Designing a minibinder against a beta-lactamase hydrolase-like protein

The surface to be covered is a patch of loops and adjoining helices on the beta-lactamase hydrolase-like protein phosphatase-like domain-containing protein. The binder has 71 residues. All structures and outcomes here are computed, so each verdict comes from a prediction rather than an assay.

Target sequence, possibly a single domain: MNVKRQITATIAIGDQPGETDLQRLKDDGYVGIVNLRNDGEPEQPLSTTAEGEKVRALGLGYLHNGVGGGPLTAQGVESVCEFIDQHTGSGKVLVHCRKGPRAAALVLLHQAKALGWKADEVVAKARGIGLEVEGGLRLLVENYLSEHPTAP

Starting binder: QQRAAAEEAAEEAQDIEFLRFFLQYLKVFIRRAENGEASDDERDFIEDMADEFLWRLKQRRRRRRRRRRRQ

Co-folded model of the target and the binder:
Amino acid sequence: MNVKRQITATIAIGDQPGETDLQRLKDDGYVGIVNLRNDGEPEQPLSTTAEGEKVRALGLGYLHNGVGGGPLTAQGVESVCEFIDQHTGSGKVLVHCRKGPRAAALVLLHQAKALGWKADEVVAKARGIGLEVEGGLRLLVENYLSEHPTAP
Amino acid sequence: QQRAAAEEAAEEAQDIEFLRFFLQYLKVFIRRAENGEASDDERDFIEDMADEFLWRLKQRRRRRRRRRRRQ
Repeated sequence: MNVKRQITATIAIGDQPGETDLQRLKDDGYVGIVNLRNDGEPEQPLSTTAEGEKVRALGLGYLHNGVGGGPLTAQGVESVCEFIDQHTGSGKVLVHCRKGPRAAALVLLHQAKALGWKADEVVAKARGIGLEVEGGLRLLVENYLSEHPTAP
Repeated sequence: QQRAAAEEAAEEAQDIEFLRFFLQYLKVFIRRAENGEASDDERDFIEDMADEFLWRLKQRRRRRRRRRRRQ
């Protein structure tokens, strides 16, 4: 398991932690984990339920919100954003998927909501926080923000 | 039997919707790859979508085999 990137002081993205990685995350100051994978994806160290059981046994918060190839829903994105906001006052939150790109998209949407970024500026703003979203990932993020504009 | 047919129709509708979105991302990816602009992250995203669809098909085949065995 790799934390691929620290996006803010308290928000990181990465691939899926294995069972032994969870204790290390706790020791490193993580207090919450968001899992964006769906059960049945290849190369899952833990099912979504098994990860949740182990994360909670360590006293960490856990949210599963599977992101697939379809459109993002407002309910799913808001759920992830709310979880991040609830936990980053206490420590670090890891948002993960299989390899990182879905997590990058969701954390970018969190930042866009928090900072009022619009669809036509989000790619440029993402570079300022170290995120490159291109191709399908760009389309995913831009389409969401066009359908769900951020508040000023 | 009627419930099973409804479940299979719902699964097929979900697959069609998934494929409609996947085709949009594939078109963008192909254009960018032909121009030498495709990033590793967008390749990983395309691979994840393809792998997820294949896993959905495998799960559907397993559920249909279970129903046939119970008959």

Each round makes replacements in the binder and compares the result with the baseline, the best design so far. The first baseline is the starting binder, which the prediction cannot place reliably on the target.

Q: A quick check on E42Q: predicted gain, loss, or wash?

A: Loss. The replacement neutralizes an acid in the binder's second helix. Neither version has a dependable placement, so contacts cannot explain the drop. The baseline stays.

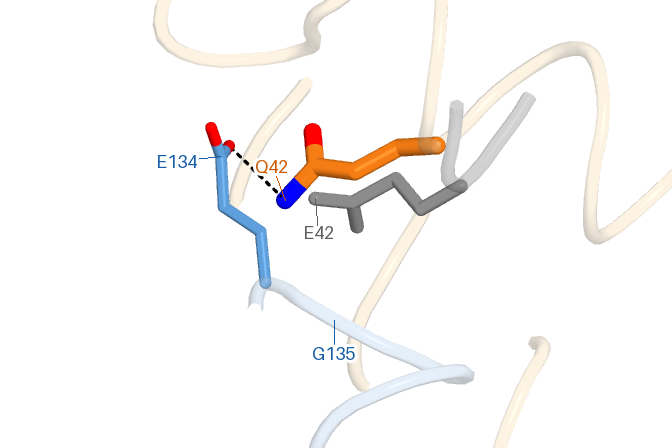
E42Q near target E134 and G135, with the old side chain gray, the new one orange and target residues blue. In every panel, a dashed line is a polar contact in that particular model; some don't hold up in repeat predictions, and the text doesn't count them.

Q: Could you say whether Y25K with D41F is predicted to favor binding?

A: No, it is unfavorable. The first helix trades an aromatic ring for a positive charge, and the second trades an acid for a ring. The placement remains uncertain, and neither replacement can be blamed alone. Both are dropped.

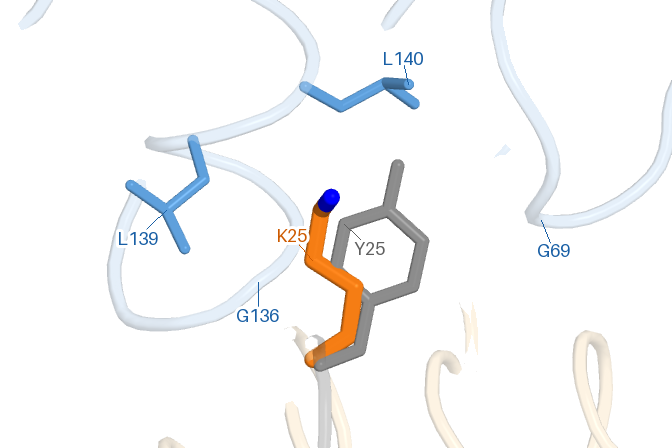
Y25K with target G69, G136, L139 and L140.

Q: Say we engineer D48E into the binder. Gain, loss, or no real change in predicted binding?

A: No real change. This second-helix acid grows by one carbon and keeps its charge, but the binder still finds no settled position. D48 stays.

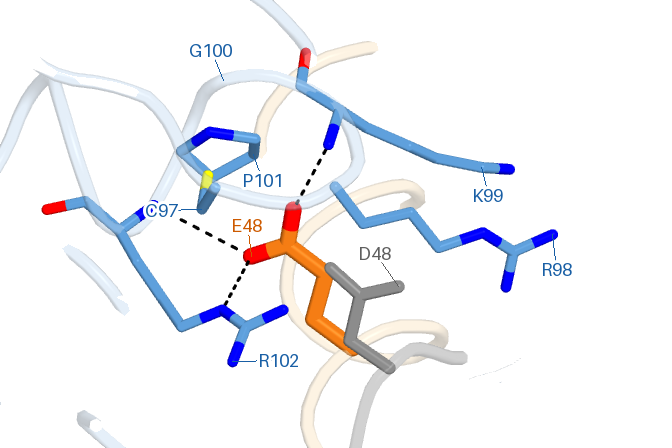
D48E beside target residues C97 through R102.

Q: Is the modelled interaction likely to be reinforced by E17Q?

A: No, it is likely left as is. Turning this first-helix acid into an amide leaves the docking unresolved, with no contacts to compare. E17 stays.

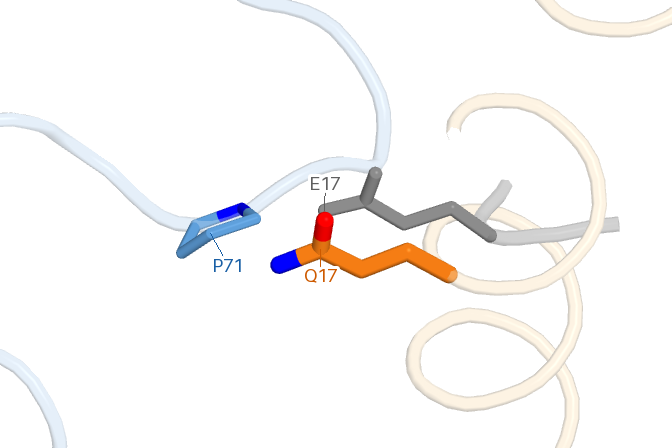
E17Q with target P71.

Q: For predicted binding, is the F18I and F21T variant an upgrade or a downgrade?

A: A large upgrade. The binder now docks with confidence, its first helix resting I18 against target G69 and T21 against target G70. Glycines leave their backbone exposed, and smaller side chains may let the helix approach this loop where phenylalanine rings get in the way. The pair shares the credit and enters the baseline.

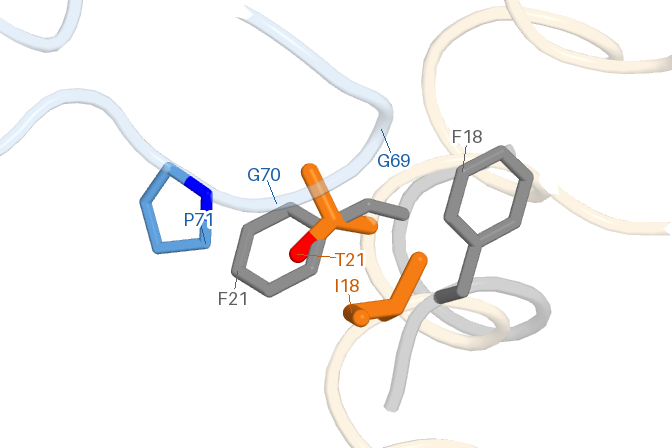
F18I and F21T with target G69, G70 and P71.

Q: A quick check on E42Y with E52Q: predicted gain, loss, or wash?

A: A large loss. In the baseline, binder E42 lies against target E134 despite their matching charges, and binder E52 grazes target N38, G68 and G69. With both second-helix acids replaced, the reliable placement disappears. This round cannot separate their effects, and neither is kept.

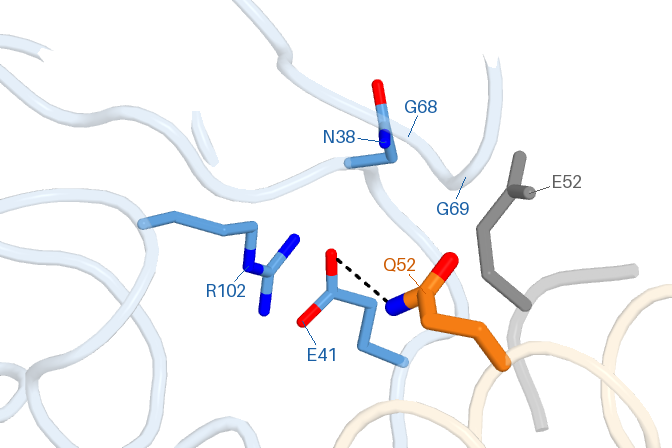
E52Q with target N38, E41, G68, G69 and R102.

Q: Would I18A count as a favorable change for predicted binding?

A: No, it is unfavorable. Binder I18 sits against target G69, whereas alanine only brushes G69 and G70. The lost contact surface probably matters more here than the new contact between binder E17 and target P71. I18 stays.

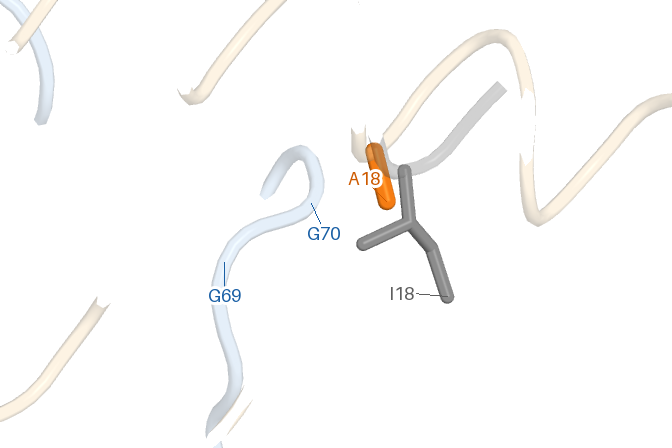
I18A with target G69 and G70.

Q: Say we introduce E52L. Gain, loss, or no real change in predicted binding?

A: Gain. Where glutamate only skims the target, leucine nestles against target E41, G68, G69 and R102. A nonpolar side chain plausibly covers the glycine backbone and the neighboring side-chain carbons without the cost of burying a charge.

Other contacts rearrange. Binder F45 reaches target P101, binder V28 leaves target L139, and binder D44 switches its salt bridge from target K99 to K4. Binder D48 loses its bridge to target R98 and comes near the like-charged target E41. L52 joins the baseline.

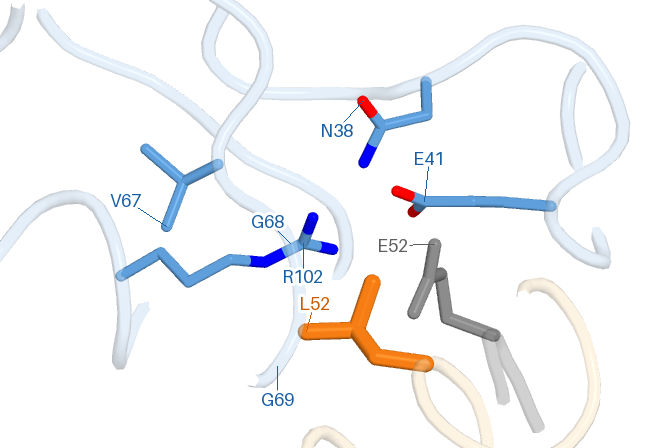
E52L with target N38, E41, V67, G68, G69 and R102.

Q: Is the modelled interaction likely to be reinforced by E42Q with L52I?

A: No, it is likely undermined, and badly. Binder Q42 swaps a like-charge encounter for a hydrogen bond to target E134, which looks attractive. Binder I52, however, keeps target G68 and R102 while losing E41 and G69. Isoleucine branches nearer the backbone and may fit less well, though either replacement could be responsible. The baseline stays.

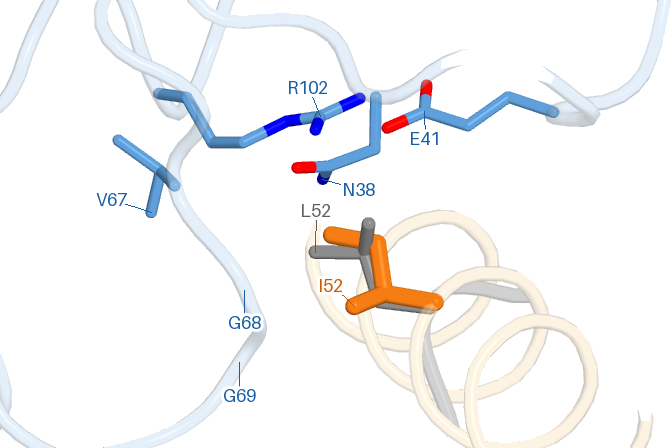
L52I with target N38, E41, V67, G68, G69 and R102.

Q: For predicted binding, is E42L with K58R an upgrade or a downgrade?

A: A large downgrade. The binder no longer docks reliably. Its E42 lies against target E134 and G135 in the baseline, while K58, further along the second helix, has no lasting contact. That makes the nonpolar leucine the likelier cause, without proving it. Both are dropped.

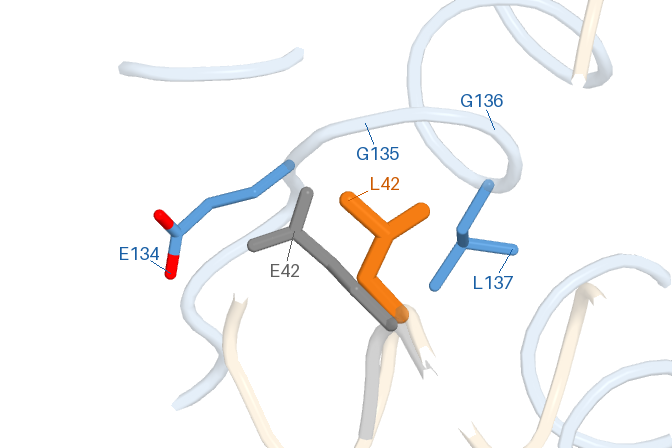
E42L, laid onto the earlier design's pose, with target E134, G135, G136 and L137.

Q: A quick check on Y25F with D48S: predicted gain, loss, or wash?

A: Loss. Binder Y25 lies across target G136, L139 and L140, but phenylalanine, lacking the hydroxyl, holds only G136. Binder S48 forms a hydrogen bond to target R98 in place of the aspartate's salt bridge to target R102.

The whole binder shifts, pulling its F45 off target P101 and G136. New contacts from binder T21, V28 and R32 apparently fail to compensate. Either replacement may drive this, and neither is kept.

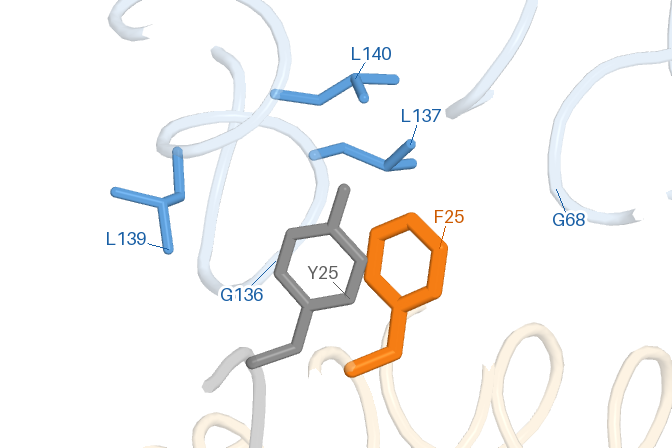
Y25F with target G68, G136, L137, L139 and L140.

Q: Could you say whether D48H is predicted to favor binding?

A: No, it is strongly unfavorable. Binder D48 pairs with target R102, although it also sits near the acidic target E41. With histidine, the placement becomes unreliable. A bulkier, mostly neutral ring probably cannot stand in for that salt bridge. D48 stays.

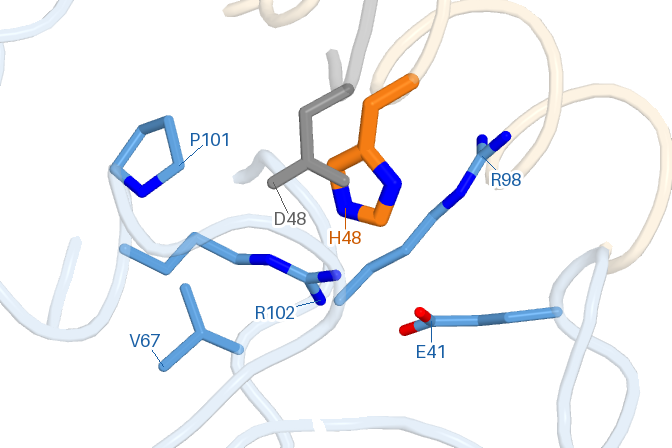
D48H with target E41, V67, R98, P101 and R102.

Q: Say we engineer in E42Y alone. Gain, loss, or no real change in predicted binding?

A: A large loss. Replacing the glutamate beside target E134 and G135 is enough to unsettle the docking, even though it removes an apparent repulsion. The ring may be too bulky for this spot, or the acid may help in a way the contacts do not show. The baseline stays.

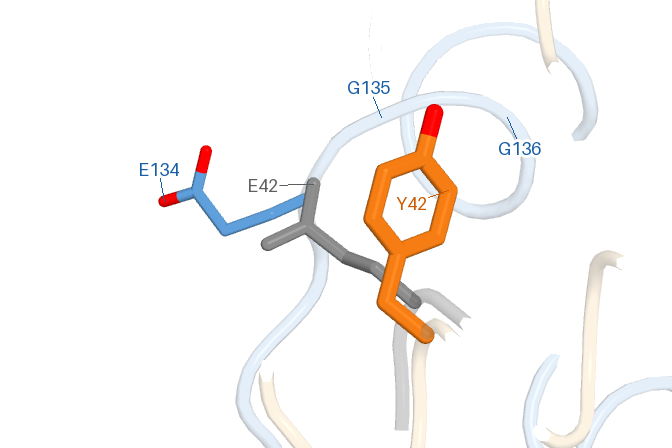
E42Y with target E134, G135 and G136.

Q: Is the modelled interaction likely to be reinforced by F45Q with L52I?

A: No, it is likely undermined severely. Binder F45, in the second helix, covers a nonpolar patch of target P101, G136, L137 and L140. Glutamine hydrogen-bonds to the backbone of G136 and L137 but gives up P101 and L140. Binder I52 loses target G69 and R102.

Binder D44 and D48 regain salt bridges to target K99 and R98, yet these apparently cannot make up for thinner nonpolar contact. The blame cannot be divided, and both replacements are dropped.

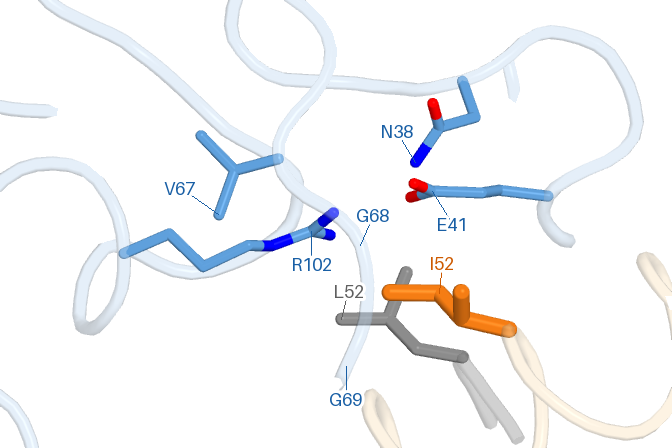
L52I with target N38, E41, V67, G68, G69 and R102.

Q: For predicted binding, is I18A with E42D an upgrade or a downgrade?

A: An upgrade. Binder A18 only brushes target G69 and G70. The shorter D42 stays near target E134 but no longer presses against it or G135. Binder R32 now meets target G135, binder R56 hydrogen-bonds to the backbone of target G68, and binder D48 moves clear of target E41.

Trimming both side chains may let the helices settle better. I18A alone hurt an earlier baseline, but E42D is never tested alone, so the credit belongs to the pair. Both enter the baseline.

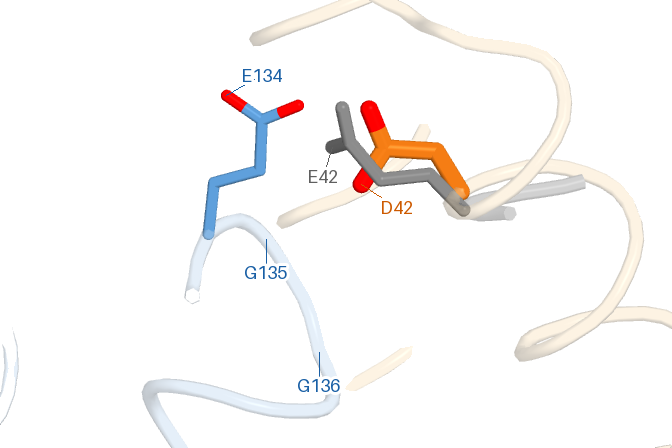
E42D with target E134, G135 and G136.

Q: A quick check on L26R with L57K: predicted gain, loss, or wash?

A: Wash. A leucine in each binder helix becomes positively charged. Neither position holds a steady contact before or after, which probably explains the indifference. The baseline stays.

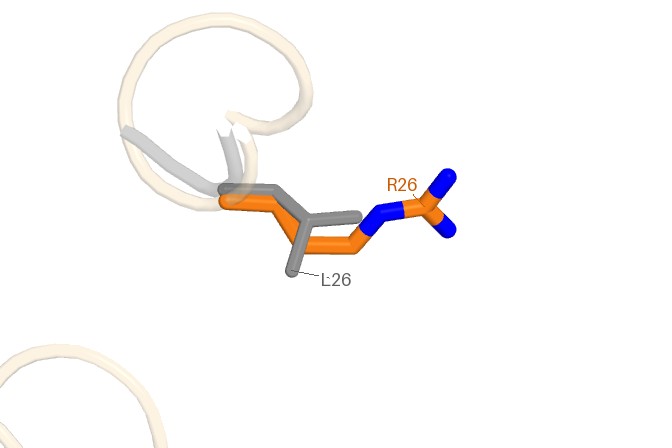
L26R, with no target residue close enough to draw.

Q: Would Q1S with D41T count as favorable for predicted binding?

A: It is neutral. Position 1 is at the binder's tip and position 41 is in its second helix, and neither engages the target consistently in either form. They are not carried forward.

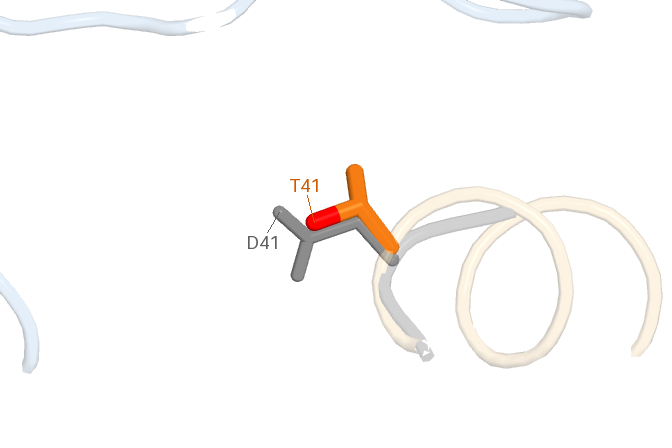
D41T, with no target residue close enough to draw.

Q: Say we introduce E34G with D41T. Gain, loss, or no real change in predicted binding?

A: No real change. Each binder helix loses an acid, but neither the old nor the new residues make lasting target contacts. The baseline stays.

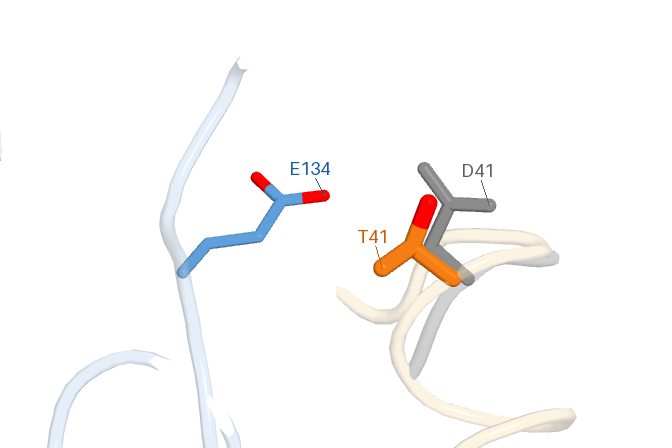
D41T with target E134.

Q: Is the modelled interaction likely to be reinforced by F45L?

A: No, it is likely much weakened. Leucine keeps target P101 and G136 but misses L137 and L140, despite new contacts elsewhere from binder T21 to target G70 and binder D44 to target K99. Being nonpolar seems insufficient, as this patch appears to need the ring's breadth. F45 stays.

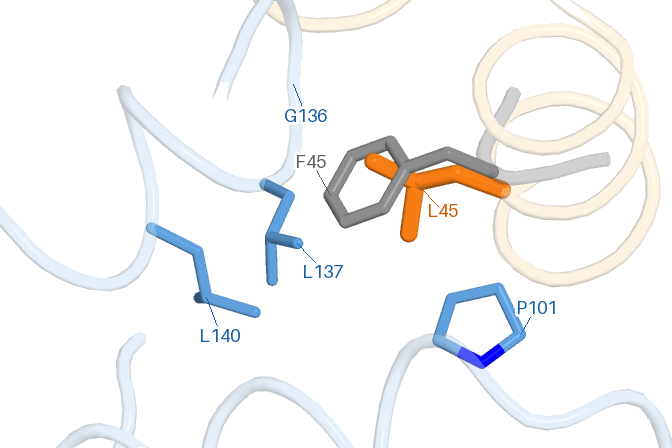
F45L with target P101, G136, L137 and L140.

The best design overall carries F18A, F21T, E42D and E52L. It is predicted to bind far better than the start, with a confidently modelled interface.

Final binder: QQRAAAEEAAEEAQDIEALRTFLQYLKVFIRRAENGEASDDDRDFIEDMADLFLWRLKQRRRRRRRRRRRQ

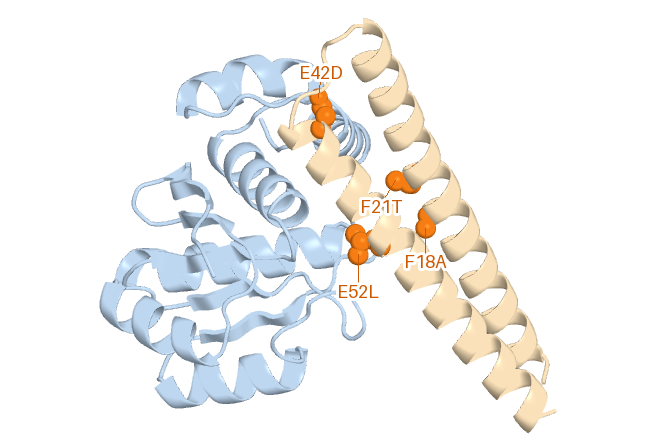
The final complex, with the target pale blue, the binder pale orange and side chains that differ from the start as orange spheres.

The predictions favor broad nonpolar cover on this target. Binder F45 spans target P101, G136, L137 and L140, with binder Y25 alongside on G136, L139 and L140. Leucine at binder 52 suits the site between target E41, G68, G69 and R102, while binder W55 lies along target N38 to E41. Near the target's glycine loop, binder 18 and 21 do better together with side chains smaller than phenylalanine.

Charged partners complete the modelled interface. Binder E47, D48 and D51 pair with target K99, R102 and R98 respectively, and binder R32 and S39 engage target E134. Of these, only position 48 is tested, and an acid is favored there. At binder 42 the predictions favor keeping an acid despite nearby target E134, with aspartate alongside A18 the best combination tried.

They argue against tyrosine at binder 42, histidine at 48 and leucine at 45. Variants with glutamine or leucine at 42, or isoleucine at 52, also fare poorly, though mostly in paired replacements. Removing an apparent repulsion or adding a hydrogen bond does not by itself ensure a predicted gain.